The target was a YybH family protein from Gemmatimonas sp.

Target sequence, possibly a single domain of the protein: MRRELLVVGVVMGLSACNGGSEAAKTDSASAPAVAVAATADPVAVRAAIDSANKRGAQGFNTGSADAMIANYADDAVVMMPGMKVMVGKAAIDAGMKGMFQSMDMKNFMQATTDVVVEGDVAIESGTMTLEAGPKGAKLAVDTIKYLTVWKKQGDGSWKIIRDINNTDIAPKM

Starting minibinder sequence: VSAMGAMAAAMRILQRAMRENPDDPDVVSKPRSPFRKFMKAVRKAQGDDDDDDDDDDDAAFDALAFR

Folding the sequences together gives this model.
């Protein structure tokens, strides 16, 4: 029962200590913590990714991929079905620009299913849907699953360094 | 979020629309120019040579209907 230990520690530290240290620090088995440069708190990392994705989706739904593309590292490696591996934010920008010029798109939605955080790397799994069609034509819906790898940058921000995606729609025949 | 996932979805939708509406110019003709621009940008970013041959891009566009 992990929660009860937390509560007990807080209560005991509350009553008498004048400047009471957080109980976790007295867990000080006195091994010097290897200063792993702040292993990012998984809750905070998930929140940062959620915020970045929300801004990207909002921009996308107004006809701009700029906020979504800003989430990519300059040298991100991207794998899209039916194409060679692509390297670089510039390719992503050009592709999205071409898409907005040729397609009507709306109701873009994404949901992050999971984020696994290991040090300065985070692995995001999720799903996306959008309605799209050639300009002036009837819109259709597609559903995609994706995996993105985020890396903490020197300025503390998180950027996507790897991106792979795959449709949920079975091949037609 | 996967920006290229959104791109892949749009391409699949275009491909289906071309298959199902082979005589609709809003589907089979109008998207050709932006598709060429997209393909050129991708090749440049992949470090490929300056292949500016629109005929190759037109053939790739037309092939979408048969995938």
């Amino acid at each position: 029962m992990r929660r009860e230990l937390l509560v007990v520690g807080v209560v005991m530290g509350l009553s008498a200590c004048n400047g009471g240290s957080e109980a976790a620090k007295t867990d000080s088995a006195s091994a010097p913590a290897v200063a792993v440069a702040a292993t990012a708190d998984p809750v905070a990392v998930r929140a940062a990714i959620d915020s970045a994705n929300k801004r990207g989706a909002q921009g996308f739904n107004t006809g701009s991929a700029d906020a979504m593309i800003a989430n990519y590292a300059d040298d991100a490696v991207v794998m899209m079905p039916g194409m060679k591996v692509m390297v670089g934010k510039a390719a992503i920008d050009a592709g999205m620009k071409g898409m907005f010029q040729s397609m009507d798109m709306k109701n873009f939605m994404q949901a992050t299913t999971d984020v696994v955080v290991e040090g300065d790397v985070a692995i995001e799994s999720g799903t996306m849907t959008l309605e799209a069609g050639p300009k002036g034509a009837k819109l259709a819906v597609d559903t995609i699953k994706y995996l993105t790898v985020w890396k903490k940058q020197g300025d503390g921000s998180w950027k996507i360094i790897r991106d792979i995606n795959n449709t949920d729609i079975a091949p037609k025949m | 979020v996967s920006a290229m996932g959104a791109m892949a979805a749009a391409m699949r939708i275009l491909q289906r629309a071309m298959r199902e509406n082979p005589d609709d110019p809003d589907v089979v003709s109008k998207p050709r120019s932006p598709f060429r621009k997209f393909m050129k940008a991708v090749r440049k970013a992949q470090g490929d040579d300056d292949d500016d041959d629109d005929d190759d891009d037109d053939a790739a566009f037309d092939a979408l209907a048969f995938r």

All structures and binding outcomes described here came from computer predictions of the complex, not from measurements.

The first trial put lysine in place of Ala17, in the binder's first helix, and glutamate in place of Asp62, in its third. The short version was that predicted binding worsened. Ala17 had rested against the target's Pro134, and the lysine gave that up for a hydrogen bond to the backbone of target Lys138. Position 62 made no lasting contact either way. Neither swap could be blamed individually, and the starting design remained the parent sequence, the best so far and the base for the next trial.

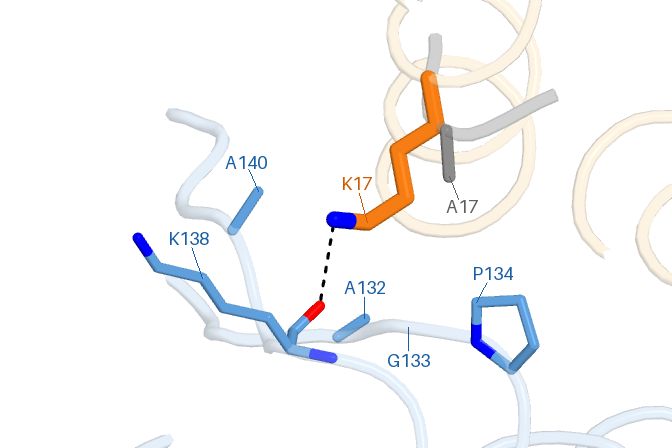
Lysine in place of Ala17 near target Pro134 and Lys138, with the old side chain in gray, the new one in orange and target residues in blue. Each close-up shows one of several predicted models, with close polar atoms joined by dashes; only those that persist from model to model count as bonds in the text.

With valine in place of Ala45, in the second helix, interaction with the target was predicted to be disfavored. The alanine had sat against target Ala91, but the variant could not be placed reliably on the target. Valine branches close to the backbone and suits helices less well, so crowding or a less stable helix were both plausible causes. The swap was dropped.

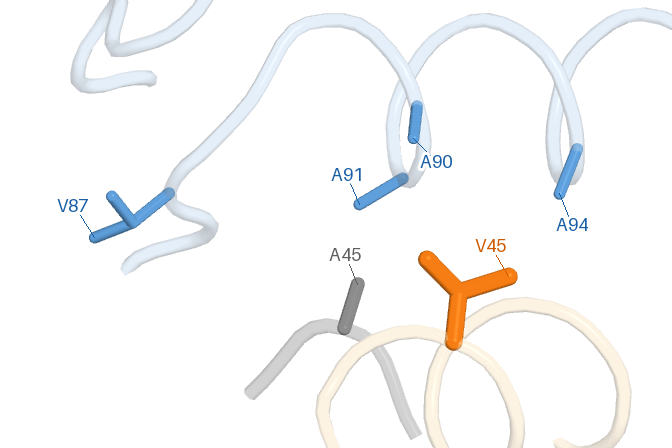
Valine in place of Ala45, with target Val87, Ala90, Ala91 and Ala94.

The next trial looked at glutamate in place of Ala17, and the predicted call was reduced binding. No trustworthy binding arrangement emerged. A carboxylate may have been a poor substitute for the methyl group that lay against the nonpolar ring of target Pro134. The parent sequence stood.

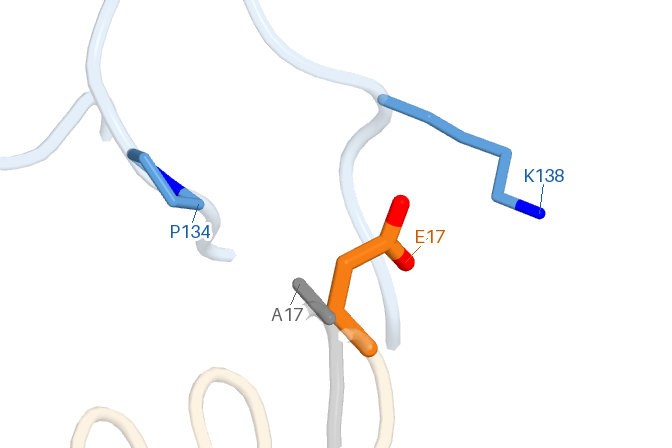
Glutamate in place of Ala17, with target Pro134 and Lys138.

The variant with glutamate in place of Ala3 and lysine in place of Arg19, both in the first helix, was predicted to bind far less strongly. Ala3 had nestled among target Met68, Tyr72 and Met96, with its backbone hydrogen-bonded to Tyr72, whereas Arg19 had only grazed target Lys172. The variant's position on the target was uncertain. Burying a charge among nonpolar groups is costly, which made the glutamate the likelier cause, though the pairing left this unproven. Neither swap was kept.

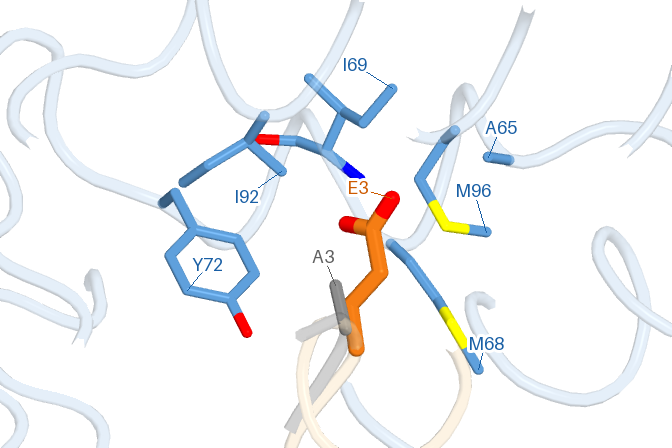
Glutamate in place of Ala3, with target Met68, Ile69, Tyr72, Ile92 and Met96.

Alanine in place of Val1 and leucine in place of Ala3, when compared with the parent sequence, produced looser predicted binding. At the binder's N-terminus, Ala1 preserved the backbone hydrogen bonds to target Asn53, Glu124 and Tyr146 but lost the valine's packing against Asn53, Met68 and Gln110. Leu3 kept the alanine's contacts and also reached target Phe60, Ala65, Ile69 and Ile92. Either the lost valine packing outweighed that gain or the leucine crowded its pocket. Both swaps were discarded.

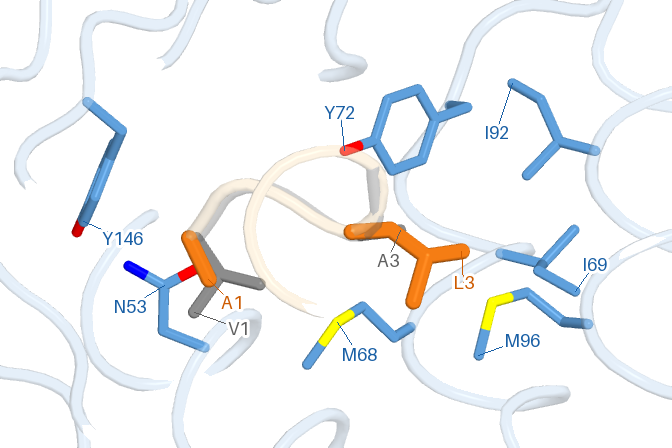
Alanine in place of Val1 and leucine in place of Ala3, with target Asn53, Met68, Tyr72, Met96 and Tyr146.

For lysine in place of Ala3, the computed binding verdict was unfavorable, and the model found no dependable fit. This swap came alone, so the loss belonged to position 3. Together with the glutamate and leucine trials, it suggested that the pocket at target Met68, Tyr72 and Met96 preferred a small, uncharged side chain. Ala3 stayed.

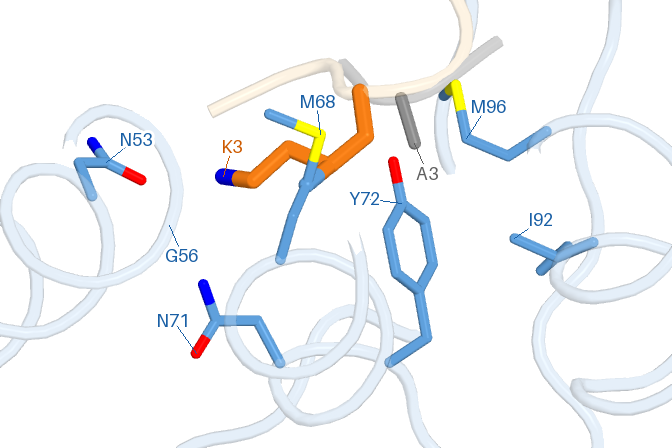
Lysine in place of Ala3, with target Asn53, Met68, Tyr72, Ile92 and Met96.

For glycine in place of Ala6 together with alanine in place of Val42, the short version was worse predicted binding. Ala6, in the first helix, had touched target Phe60, and Val42, in the second, had leaned on target Met83 and Met86. The variant's placement was too uncertain to reveal new contacts. Both swaps removed nonpolar surface, and glycine also tends to loosen a helix, so either could have contributed. The parent sequence was unchanged.

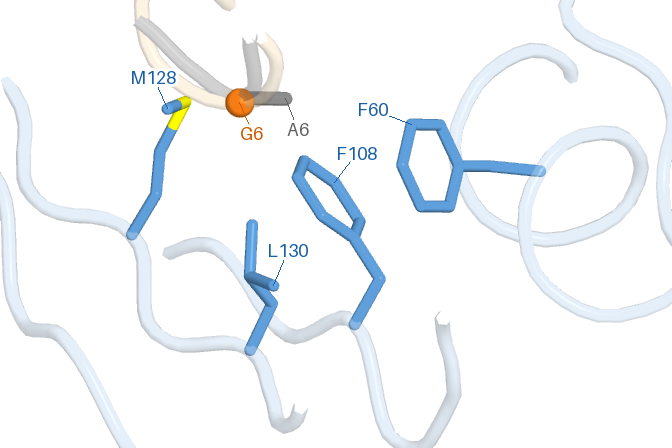
Glycine in place of Ala6, with target Phe60, Phe108, Met128 and Leu130.

With lysine in place of Ala17 and alanine in place of Pro31, interaction with the target was predicted to be favored. This time Lys17 both lay against target Pro134 and hydrogen-bonded to the Lys138 backbone, a natural arrangement for a long nonpolar stalk ending in an amine. Pro31, in the second helix, had only brushed target Ser102 and Pro134, and the alanine made no consistent contact, though removing a proline may have steadied the helix. Since Lys17 had also appeared in a poorer variant, the credit stayed with the pair, and both swaps entered the parent sequence.

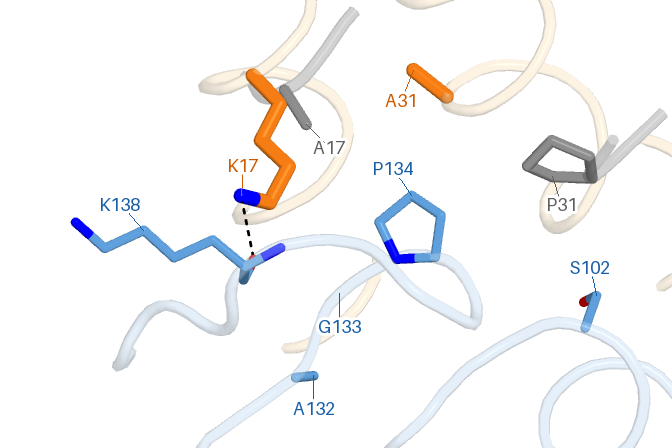
Lysine in place of Ala17 and alanine in place of Pro31, with target Ser102, Pro134 and Lys138.

The following trial looked at valine in place of Lys37, in the second helix, and the predicted call was enhanced binding. The lysine had lain against target Ser102, while the valine settled onto Gly98. Glycine has no side chain and leaves a shallow hollow on a helix, which a compact nonpolar group could plausibly cover better than a flexible, charged one. Val37 was carried forward.

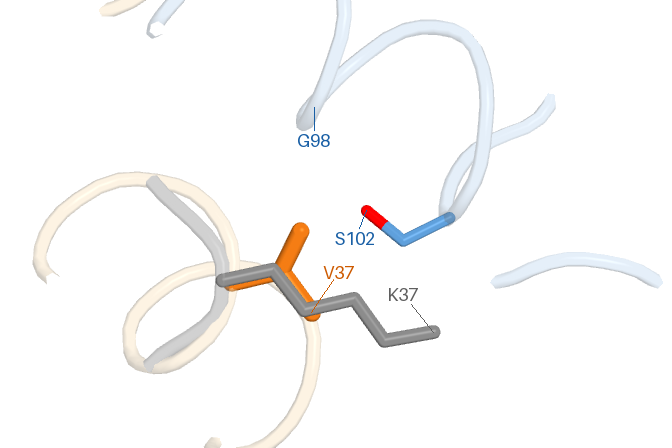
Valine in place of Lys37, with target Gly98 and Ser102.

The variant with alanine in place of Pro34, also in the second helix, was predicted to bind less strongly. The proline ring had pressed against target Ser102 and Met103, which the alanine scarcely reached. Although alanine usually suits a helix better, this proline seemed to supply useful contact surface, and it was retained.

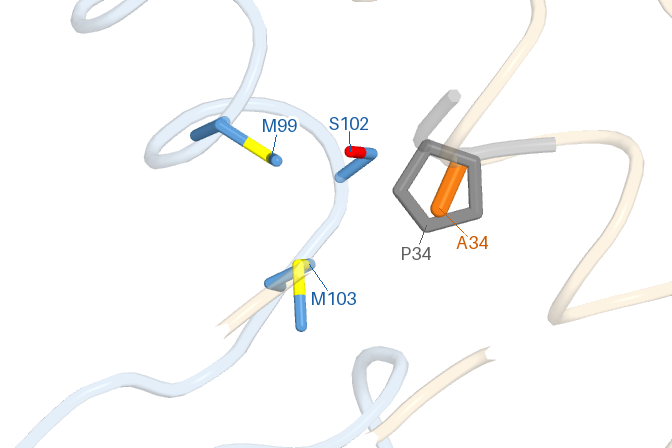
Alanine in place of Pro34, with target Met99, Ser102 and Met103.

Leucine in place of Ile13, in the first helix, produced much looser predicted binding than the parent sequence. Both side chains touched target Ala132, Ala140, Val141 and Asp142, so their direct contacts did not explain the drop. Nearby, however, the binder's Arg16 and Lys17 lost their hydrogen bonds to the backbones of target Val141 and Lys138. Leucine's different branching may have shifted the helix against this target strand. The swap was rejected.

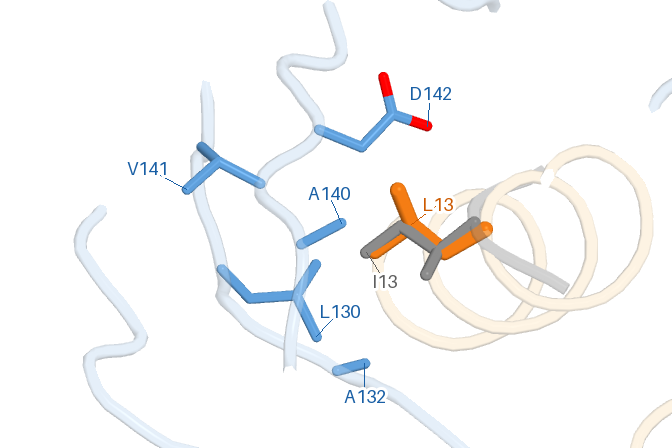
Leucine in place of Ile13, with target Leu130, Ala132, Ala140, Val141 and Asp142.

For leucine in place of Ala8 and isoleucine in place of Ala9, both in the first helix, the computed binding verdict was roughly neutral. Leu8 packed against target Pro81, Ile144, Asn165 and Asn166, where the alanine had made only glancing contact. Ile9 kept target Asp142 and Ile144 and added Met128, Thr129 and Leu130. Meanwhile the binder's Ser2, Ala6 and Met7 each lost some packing, perhaps offsetting the gains. The extra bulk fitted without clear benefit and was not adopted.

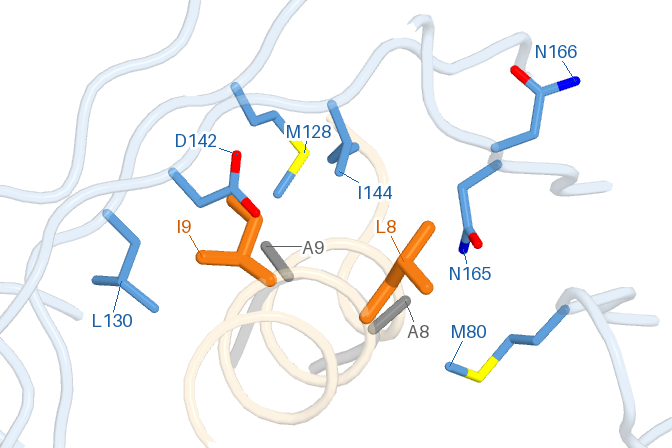
Leucine in place of Ala8 and isoleucine in place of Ala9, with target Met80, Met128, Leu130, Asp142, Ile144 and Asn165.

For alanine in place of Met4 and lysine in place of Ser33, the short version was better predicted binding. Met4, in the first helix, had touched target Val78, Met80, Met86, Ile92 and Met96. The alanine kept only Val78, but the backbones of binder residues 3 and 4 now hydrogen-bonded to target Asp163, and the binder's Met7 picked up target Met80 and Gly95. A smaller side chain may have let the helix seat more closely. Position 33, in the second helix, made no lasting contact before or after, but an indirect effect could not be excluded. Both swaps joined the parent sequence.

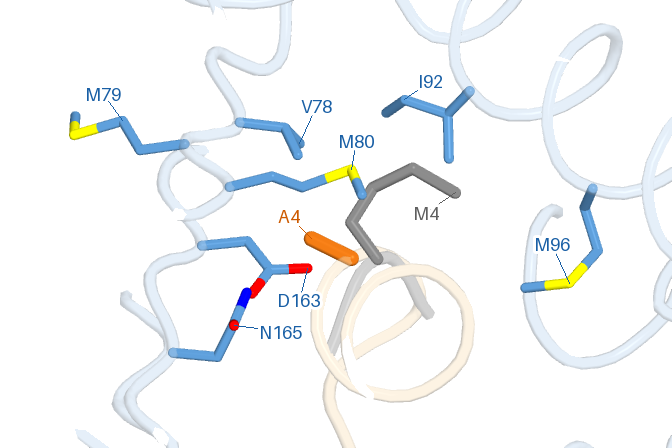
Alanine in place of Met4, with target Val78, Met80, Ile92, Met96 and Asp163.

With alanine in place of Pro34 in this updated parent sequence, interaction with the target was predicted to be disfavored. Here the proline had contacted target Ser102, Met103 and Pro134, while the alanine only skimmed the first two. The same result in a second background strengthened the inference that the ring's packing mattered, and Pro34 stayed.

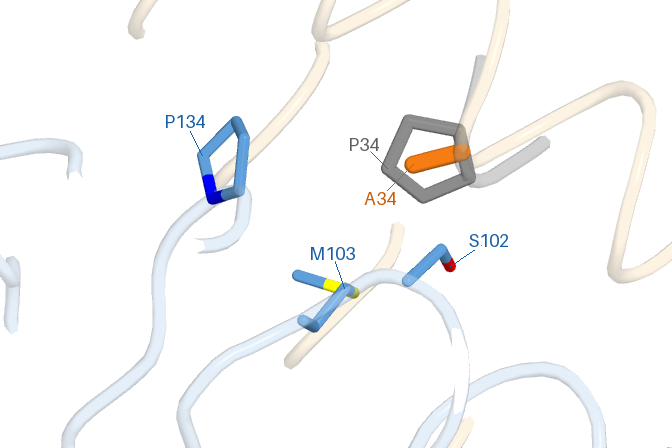
Alanine in place of Pro34, with target Ser102, Met103 and Pro134.

Another trial looked at glutamate in place of Ala4 and arginine in place of Phe38, and the predicted call was reduced binding. Glu4 extended among target Val78, Met80, Met86 and Ile92, and the backbone hydrogen bonds from binder residues 3 and 4 to target Asp163 disappeared. In the second helix, Arg38 kept the phenylalanine's contacts with target Gly95 and Met99 but lost Met80 and Met83. Each swap put a charge into methionine-rich surroundings, so either might have been costly. Neither was kept.

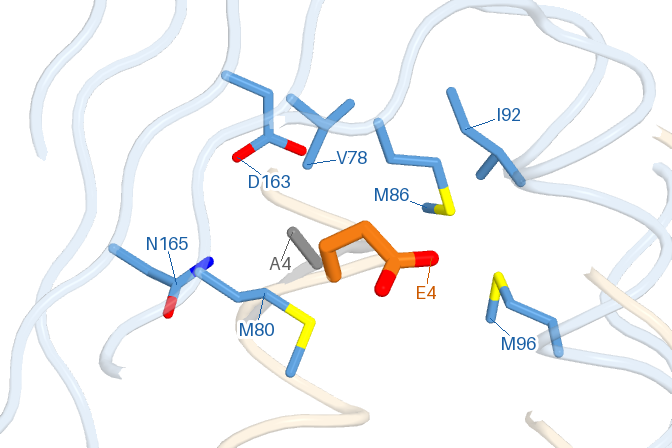
Glutamate in place of Ala4, with target Val78, Met80, Met86, Ile92 and Asp163.

The variant with arginine in place of both Ala3 and Ile13 was predicted to bind far less strongly. Ala3 had fitted against target Met68 and Tyr72, and Ile13 against Ala132 and the stretch from Ala140 to Asp142. No convincing complex was obtained. Both positions had already appeared sensitive, and a long, charged side chain likely suited neither, although their shares could not be separated. The parent sequence stood.

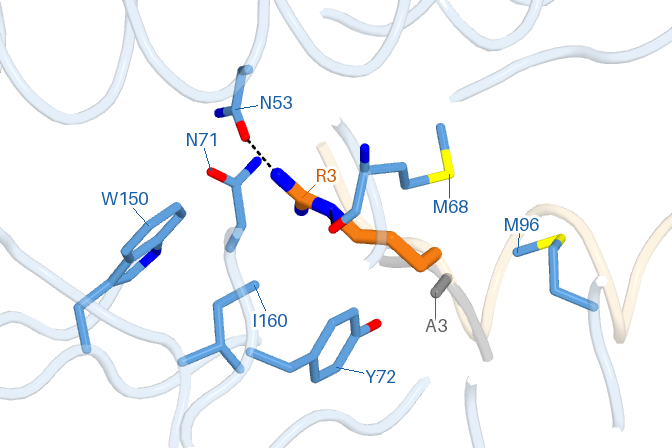
Arginine in place of Ala3, with target Asn53, Met68, Tyr72, Met96 and Ile160.

Valine in place of Ala6, when compared with the parent sequence, produced about equivalent predicted binding. The valine kept target Phe60 and also reached Met68, Met96, Phe108 and Met128. This nonpolar pocket apparently had spare room, but any benefit of filling it may have been canceled by valine's poorer fit to a helix. Ala6 was retained.

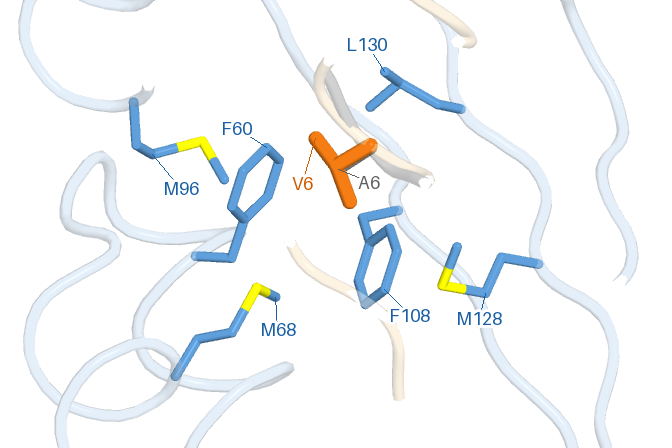
Valine in place of Ala6, with target Phe60, Met68, Met96, Phe108 and Met128.

The best design overall therefore carried alanine in place of Met4, lysine in place of Ala17, alanine in place of Pro31, lysine in place of Ser33 and valine in place of Lys37. It was predicted to bind far better than the starting design, with a confidently modelled interface.

Final minibinder sequence: VSAAGAMAAAMRILQRKMRENPDDPDVVSKARKPFRVFMKAVRKAQGDDDDDDDDDDDAAFDALAFR

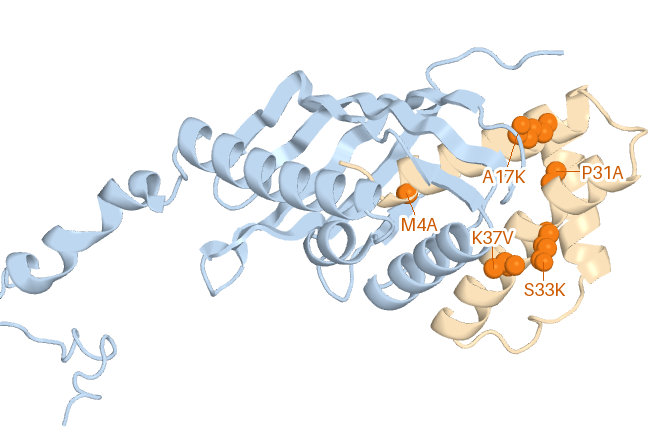
The whole final complex, with the target in pale blue, the binder in pale orange and the side chains that differ from the start as orange spheres.

For this target, the predictions favored a binder with a closely fitted N-terminus and first helix. Val1 and Ser2 hydrogen-bonded to a polar cluster of target Asn53, Glu124, Tyr146 and Asp163. Small, uncharged residues did best at binder positions 3 and 4, whose backbones also engaged target Asp163, and Met7 lay among the target's methionines. Farther along, Arg12 formed a salt bridge with target Asp142, isoleucine was strongly preferred to leucine at position 13, and Arg16 and Lys17 reached the target's backbone. On the second helix, the favored face was nonpolar, with Pro34 against target Ser102 and Met103, Val37 over Gly98, Phe38 and Val42 on the methionine patch, and a small Ala45 against Ala91.

The predictions argued against charges at binder positions 3, 4, 13 and 38, glutamate at 17, valine at 45, and trimming Val1, Ala6, Pro34 or Val42, although several of these were tested only in pairs. Extra nonpolar bulk at positions 6, 8 and 9 was tolerated without a clear gain, so the predictions favored a well-matched shape over simply touching more of the target.